Student: The target is a bacterial RelE/ParE family toxin from a type II toxin-antitoxin system, and the binder is a 77-residue minibinder.

Target: MVFIESSRFSDRRRRYLDDDAFRSLQNLILMHPEQGRLIRGGRGLRKIRFAPSGRGKSGAFRVIYYLAVGESIIYLLDLYSKSDKDDLTPDEIKALAALIKP

Starting binder: MAERAKRLVKRIKELVEKAKVSKDKGAVIRLILRAAVKLLKLAKKYRGDEEIQRAFEEGKTVLHKFFKEQGMIITFK

Folding the sequences together gives this model.
């Protein structure tokens, strides 16, 4: 399995997730890559809820990702705290979609 | 098997250069990623073959550099 991280995702995951939490996120997506909801107008972008366990801090994150090459490639595009933001704006969706459509 | 892995690395290098000048960069990137997946599968199947593992490390280096130039980090699991 191949993961491709945007710089936005990498910066935020280093801030919010330790290595074990990140591994758990990767495993969550790998179990059922299509389980994330397709984002309306997102051109195949998906949204999945992720709550790290085994930590003192609780809180749900939303992870924005894209599946490519028959689900062999996973683009990790964004990570944000659900308490900070409910949904992406159309402009944010467009900007994230542009990262995978060069 | 080692020759197949070496050919995949050569193909990845050629496609990376093509992507730099292509008007349809997305199509070329898809070809790069298909080759990368094939190389990863060989490396997983032949973990004990040092020539295949060296080719895989070389391919990863080329791919890391290419995606970093795009503002992205590629990781193989």
């Amino acid at each position: 399995m191949v993961f491709i991280e945007s710089s936005r995702f990498s910066d935020r995951r280093r801030r919010y997730l330790d290595d074990d939490a990140f591994r758990s996120l990767q495993n969550l997506i790998l179990m059922h890559p299509e389980q994330g909801r397709l984002i309306r107008g997102g051109r195949g972008l998906r949204k999945i809820r992720f709550a790290p366990s085994g930590r003192g801090k609780s809180g749900a994150f939303r992870v924005i990702y894209y599946l490519a090459v028959g689900e062999s490639i996973i683009y990790l595009l964004d990570l944000y705290s659900k308490s900070d933001k409910d949904d992406l704006t159309p402009d944010e969706i467009k900007a994230l979609a542009a990262l995978i459509k060069p | 098997m080692a020759e197949r892995a070496k050919r995949l690395v050569k193909r990845i290098k050629e496609l990376v250069e093509k992507a730099k000048v292509s008007k349809d960069k997305g199509a070329v990137i898809r070809l790069i990623l298909r080759a990368a997946v094939k190389l990863l599968k060989l490396a997983k199947k032949y973990r004990g073959d040092e020539e295949i593992q060296r080719a895989f490390e070389e391919g990863k280096t080329v791919l890391h550099k290419f995606f970093k130039e795009q503002g992205m980090i590629i990781t193989f699991k």

Where is the site?

Tutor: Around the target's first strand, M1 to E5, and the neighbouring helices and strand. The binder's terminal strand pairs with that first strand, while its second helix rests on target I4 and I73. All the structures and binding outcomes here are computed; none is measured. Each mutant builds on the incumbent, the best design so far.

Student: Should I expect the binder swaps K to E at position 41 and M to R at position 72 to boost binding?

Tutor: Yes, a boost is predicted, and both carry forward. Position 41 makes no lasting contact either way. In the loop, M72 lay against target I4 and E5; R72 touches I4, S6 and S7 and hydrogen-bonds to the E5 backbone. Binder R34 also gains a salt bridge to target E71. Arginine's long, polar-tipped chain plausibly suits this spot, but neither swap is isolated.

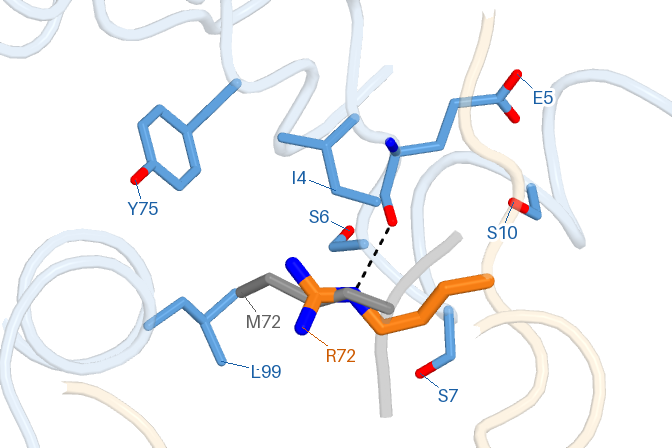
M to R at position 72 near target I4, E5, S6 and S7, with the old side chain gray, the new one orange and target residues blue, as in every close-up. Throughout, dashed lines are the polar contacts of just the one model drawn; the text goes by what most predictions agree on, which may be fewer bonds.

Student: Sort L to D at position 33 with K to G at position 77: stronger binder, weaker binder, or no change?

Tutor: A much weaker binder, by prediction. L33, in the second helix, nestles against target I4, I73 and Y75. Aspartate hydrogen-bonds to Y75 but loses I4, and brings charge to a greasy patch. Glycine at the binder's tip keeps the backbone bond to target M1 but gives up F3, Q26 and L30. Either loss could matter.

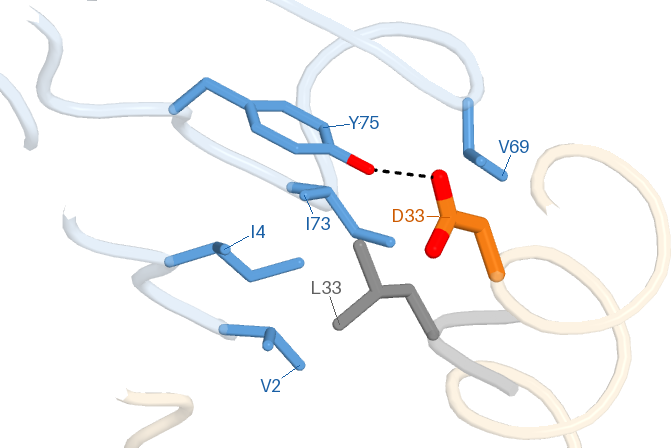
L to D at position 33, with target I4, I73 and Y75.

Student: Evaluate the effect on affinity of R to K at position 34 with K to R at position 77.

Tutor: No discernible effect is predicted, so the incumbent stays. K34 keeps the salt bridge to target E71 but no longer packs against it. R77 retains lysine's contacts, with its charge close to the like charge of target R23.

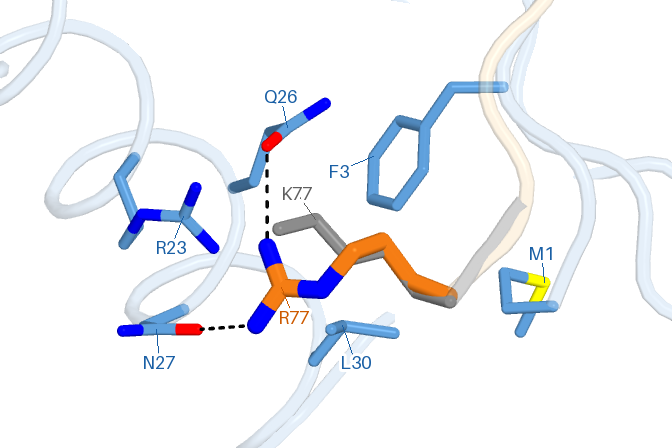
K to R at position 77, with target F3, R23, Q26 and L30.

Student: Would L to F at position 33 with V to R at position 37 bind better or worse than the incumbent?

Tutor: Far worse, in the model. F33 trades target Y75 for P102. V37, one helical turn along, covered target V2, S72 and I73; arginine abandons them for E71, bonding to its backbone. The binder's R34 salt bridge and L40 contact with target M1 also go. The larger residues may crowd the helix.

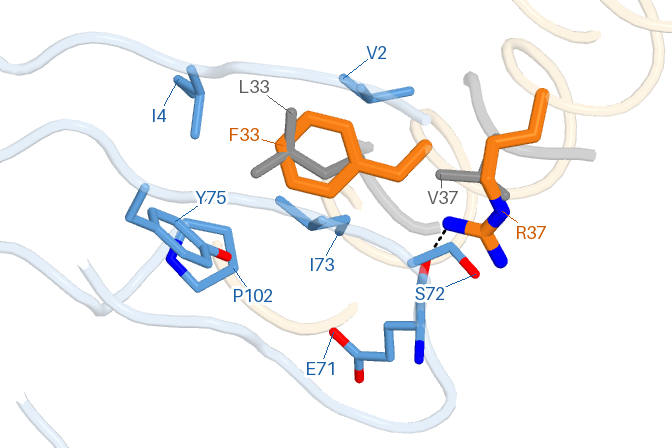
L to F at position 33 and V to R at position 37, with target I4, E71 and I73.

Student: Can L to F at position 33 alone be regarded as beneficial?

Tutor: No, it is predicted to be highly detrimental. Phenylalanine touches the same target I4, I73 and Y75, but binder R34 loses its salt bridge. Perhaps the rigid ring fits poorly. This swap suffices for a large drop, so the previous mutant says little about position 37.

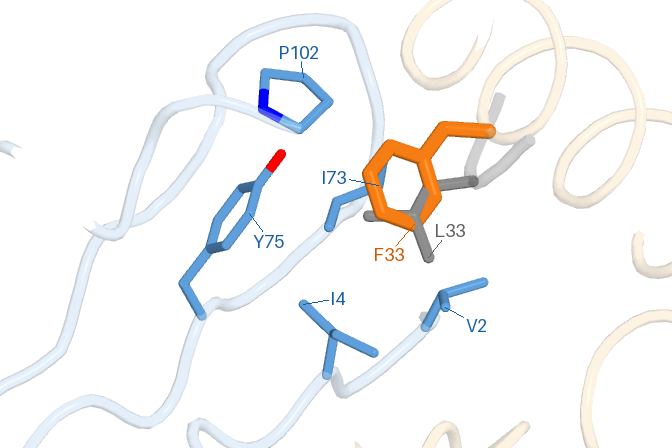
L to F at position 33, with target I4, I73 and Y75.

Student: Should I expect a boost from A to V at position 36 with I to M at position 74?

Tutor: No, expect a decline. Position 36, in the helix, only grazes target V2 either way. On the strand, M74 adds target I4 to isoleucine's V2 contact, but binder V37 loses V2, R34 its salt bridge and R72 its bond to target E5. Either swap might disturb how helix and strand sit together.

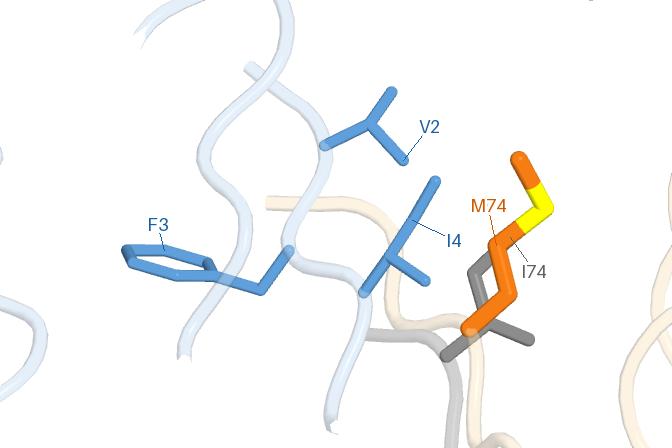
I to M at position 74, with target V2, F3 and I4.

Student: Which bin for L to N at position 33: stronger, weaker or unchanged?

Tutor: Much weaker, as computed. Like aspartate, asparagine keeps target I73, hydrogen-bonds to Y75 and loses I4. It is neutral, so charge is not needed for a drop here. A hydrogen bond seems a poor exchange for leucine's hydrophobic fit.

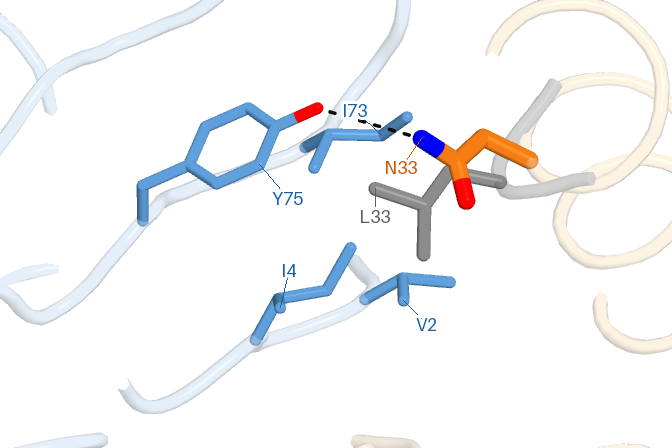
L to N at position 33, with target I4, I73 and Y75.

Student: Evaluate K to R at position 77 by itself.

Tutor: Predicted affinity increases, making this the incumbent. Lysine's side chain hydrogen-bonded to target Q26; arginine's broader tip bonds to both Q26 and N27, still lying against F3 and L30. That extra reach may explain the gain. The N27 bond is absent when lysine occupies position 34, and that accompanying swap may have masked the benefit.

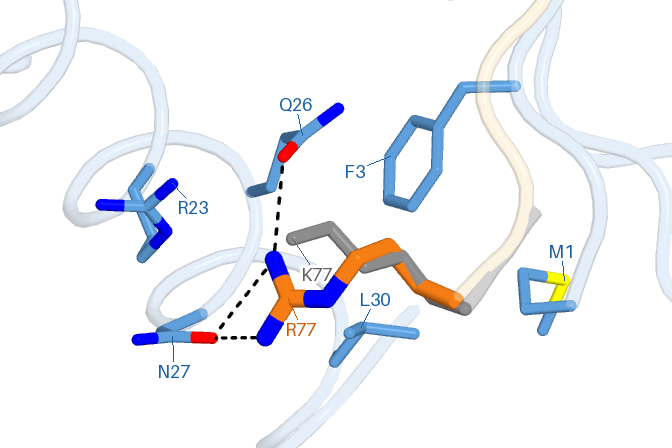
K to R at position 77, with target F3, Q26, N27 and L30.

Student: Would R to Y at position 30 bind better or worse?

Tutor: Neither; it is modelled as about the same and is not kept. This helix position skims target Y75, I100 and P102 as arginine, and A68, E71, I73 and Y75 as tyrosine. Such glancing contacts probably contribute little.

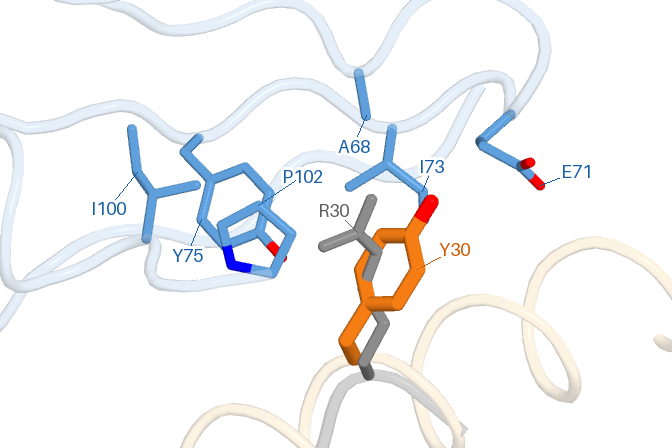
R to Y at position 30, with target E71, I73, Y75 and P102.

Student: Is A to L at position 27 beneficial?

Tutor: No, it is predicted to be inconsequential, and the incumbent stands. Alanine, in the same helix, just brushes target P102, and leucine finds no steady partner. Added hydrophobic bulk apparently has nothing to cover.

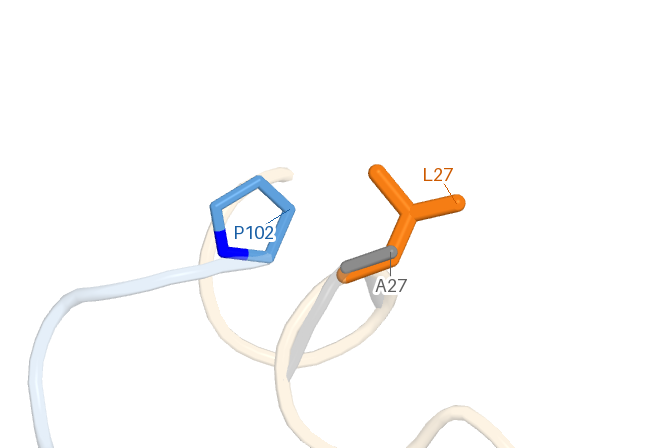
A to L at position 27, with target P102.

Student: Should I expect L to I at position 33 to boost binding?

Tutor: No, expect a steep decline. Isoleucine keeps target I4 and I73 but misses Y75, while binder V37 loses target S72 and binder R72 loses I4. Isoleucine is leucine's size but branches nearer the backbone, which suggests that shape matters here as well as greasiness.

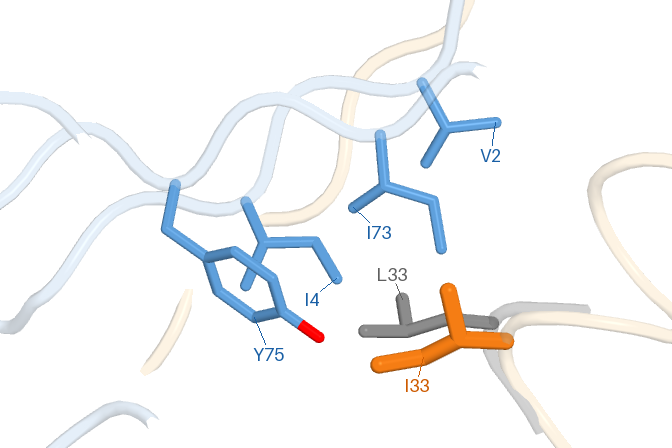
L to I at position 33, with target I4, I73 and Y75.

Student: Sort I to N at position 73 of the binder: stronger, weaker or unchanged?

Tutor: Stronger, by prediction, and it becomes the incumbent. This strand residue already pairs through its backbone with target E5. Asparagine keeps that pairing and adds a side-chain hydrogen bond to E5, while its backbone bonds to target S10. Binder I74 also gains target I4. A small amide probably suits these polar neighbours better than isoleucine does.

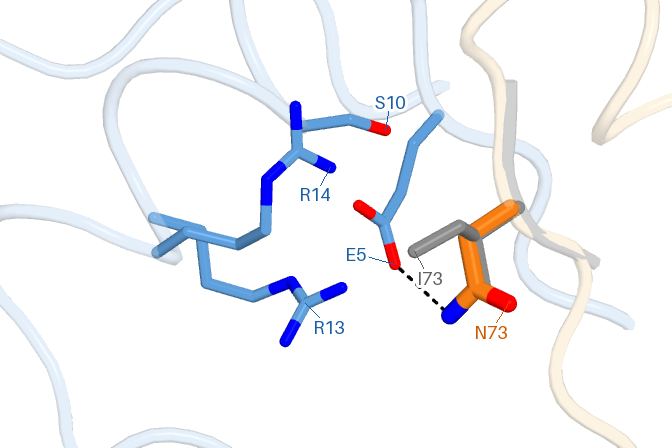
I to N at position 73, with target E5, S10, R13 and R14.

Student: Evaluate R to T at position 72 with R to Y at position 77.

Tutor: Predicted affinity decreases. Threonine touches target E5, S6 and S7 but loses I4 and the bond to the E5 backbone. Tyrosine keeps target F3, Q26 and L30 but drops the N27 bond. Binder N73 also loses target S10. Both arginines' hydrogen bonds may count, though their shares cannot be separated.

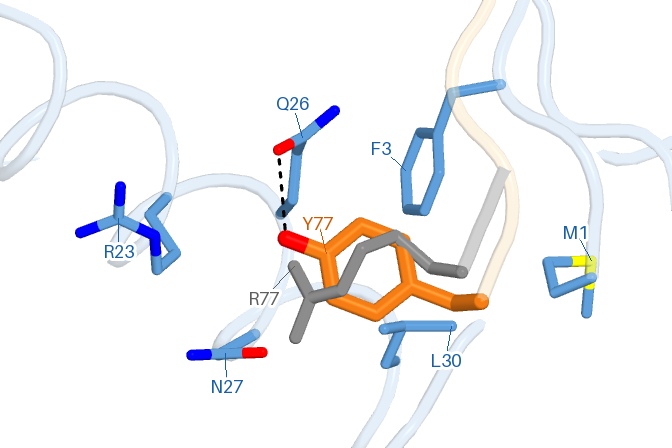
R to Y at position 77, with target F3, Q26, N27 and L30.

Student: Would T to M at position 75 bind better or worse?

Tutor: Worse, the model says. Both residues pair through the backbone with target F3, but threonine also hydrogen-bonds to target Q26. Methionine lacks that hydroxyl and gains nothing in return, which likely explains the decline.

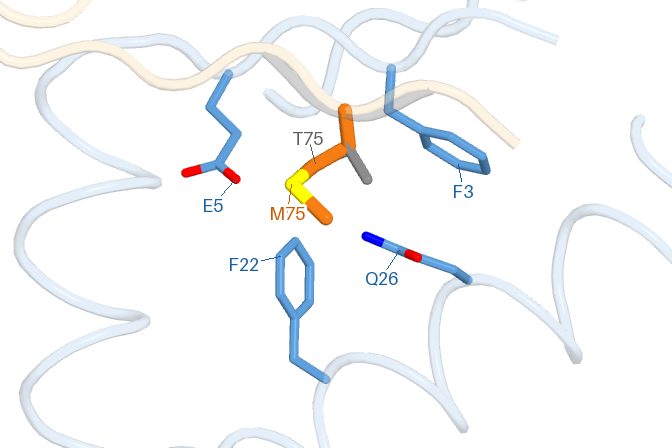
T to M at position 75, with target F3 and Q26.

Student: Can L to M at position 33 with F to M at position 76 be regarded as beneficial?

Tutor: No, the pair is predicted to be detrimental. M33 keeps target I4 and I73 but exchanges Y75 for V2. On the strand, M76 touches target V2 as phenylalanine did, while binder I74 loses target I4. The drop is milder than with the other swaps at 33, perhaps because flexible methionine adapts, but either swap could cause it.

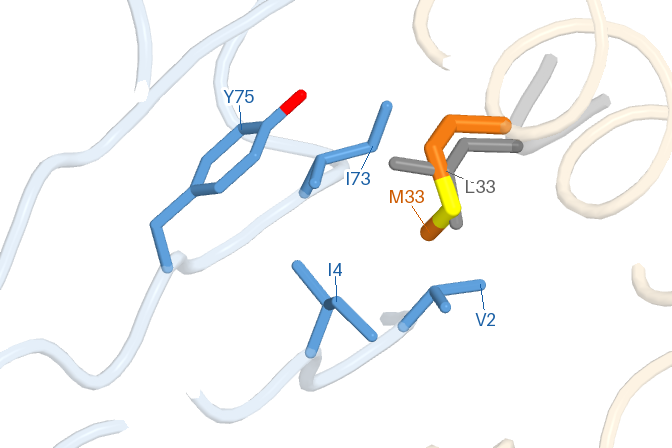
L to M at position 33, with target V2, I4, I73 and Y75.

Student: Should I expect a boost from R to H at position 72 with N to R at position 73?

Tutor: No, expect a large decline. Histidine keeps only target I4, losing S7 and the E5 backbone bond. R73 preserves strand pairing but forfeits asparagine's extra bonds to target E5 and S10, and sits near target R13 and R14. Repulsion may compound the lost bonds, though neither swap is tried alone.

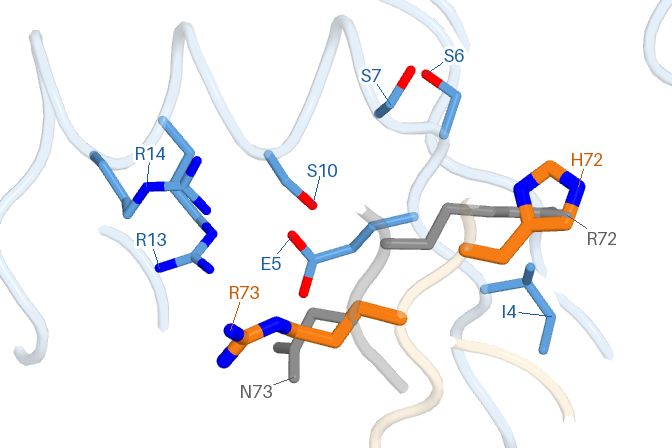
R to H at position 72 and N to R at position 73, with target E5, S10, R13 and R14.

Student: Which design is best overall?

Tutor: The one carrying E41, R72, N73 and R77. It is predicted to bind far better than the start, with a confidently modelled interface.

Final binder: MAERAKRLVKRIKELVEKAKVSKDKGAVIRLILRAAVKLLELAKKYRGDEEIQRAFEEGKTVLHKFFKEQGRNITFR

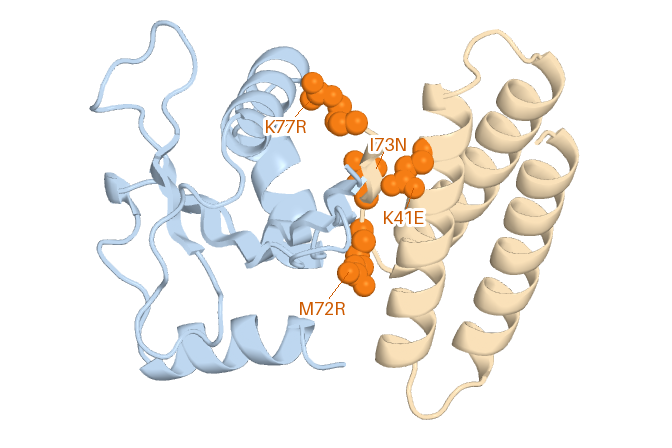
The final complex, with the target pale blue, the binder pale orange and side chains that differ from the start as orange spheres.

Student: What does this target want from a binder?

Tutor: The predictions favor a strand paired with target M1, F3 and E5, backed by hydrophobic cover over V2, I4, I73 and Y75. Binder L33 is the clearest requirement, as polar, aromatic and differently branched replacements all fare far worse. Binder V37, L40, F67, I74 and F76 complete the nonpolar surface, though none is varied alone.

Around it, they favor hydrogen-bonding side chains: asparagine at 73 for target E5, threonine at 75 for Q26, and arginine at 77 for Q26 and N27. Less certainly, they favor arginine at 72 for the E5 backbone and at 34 for target E71. The swaps at 27 and 30 make no evident difference. The things to avoid are reshaping position 33, trading the strand's polar side chains for greasy ones and, probably, placing positive charge beside target R13 and R14.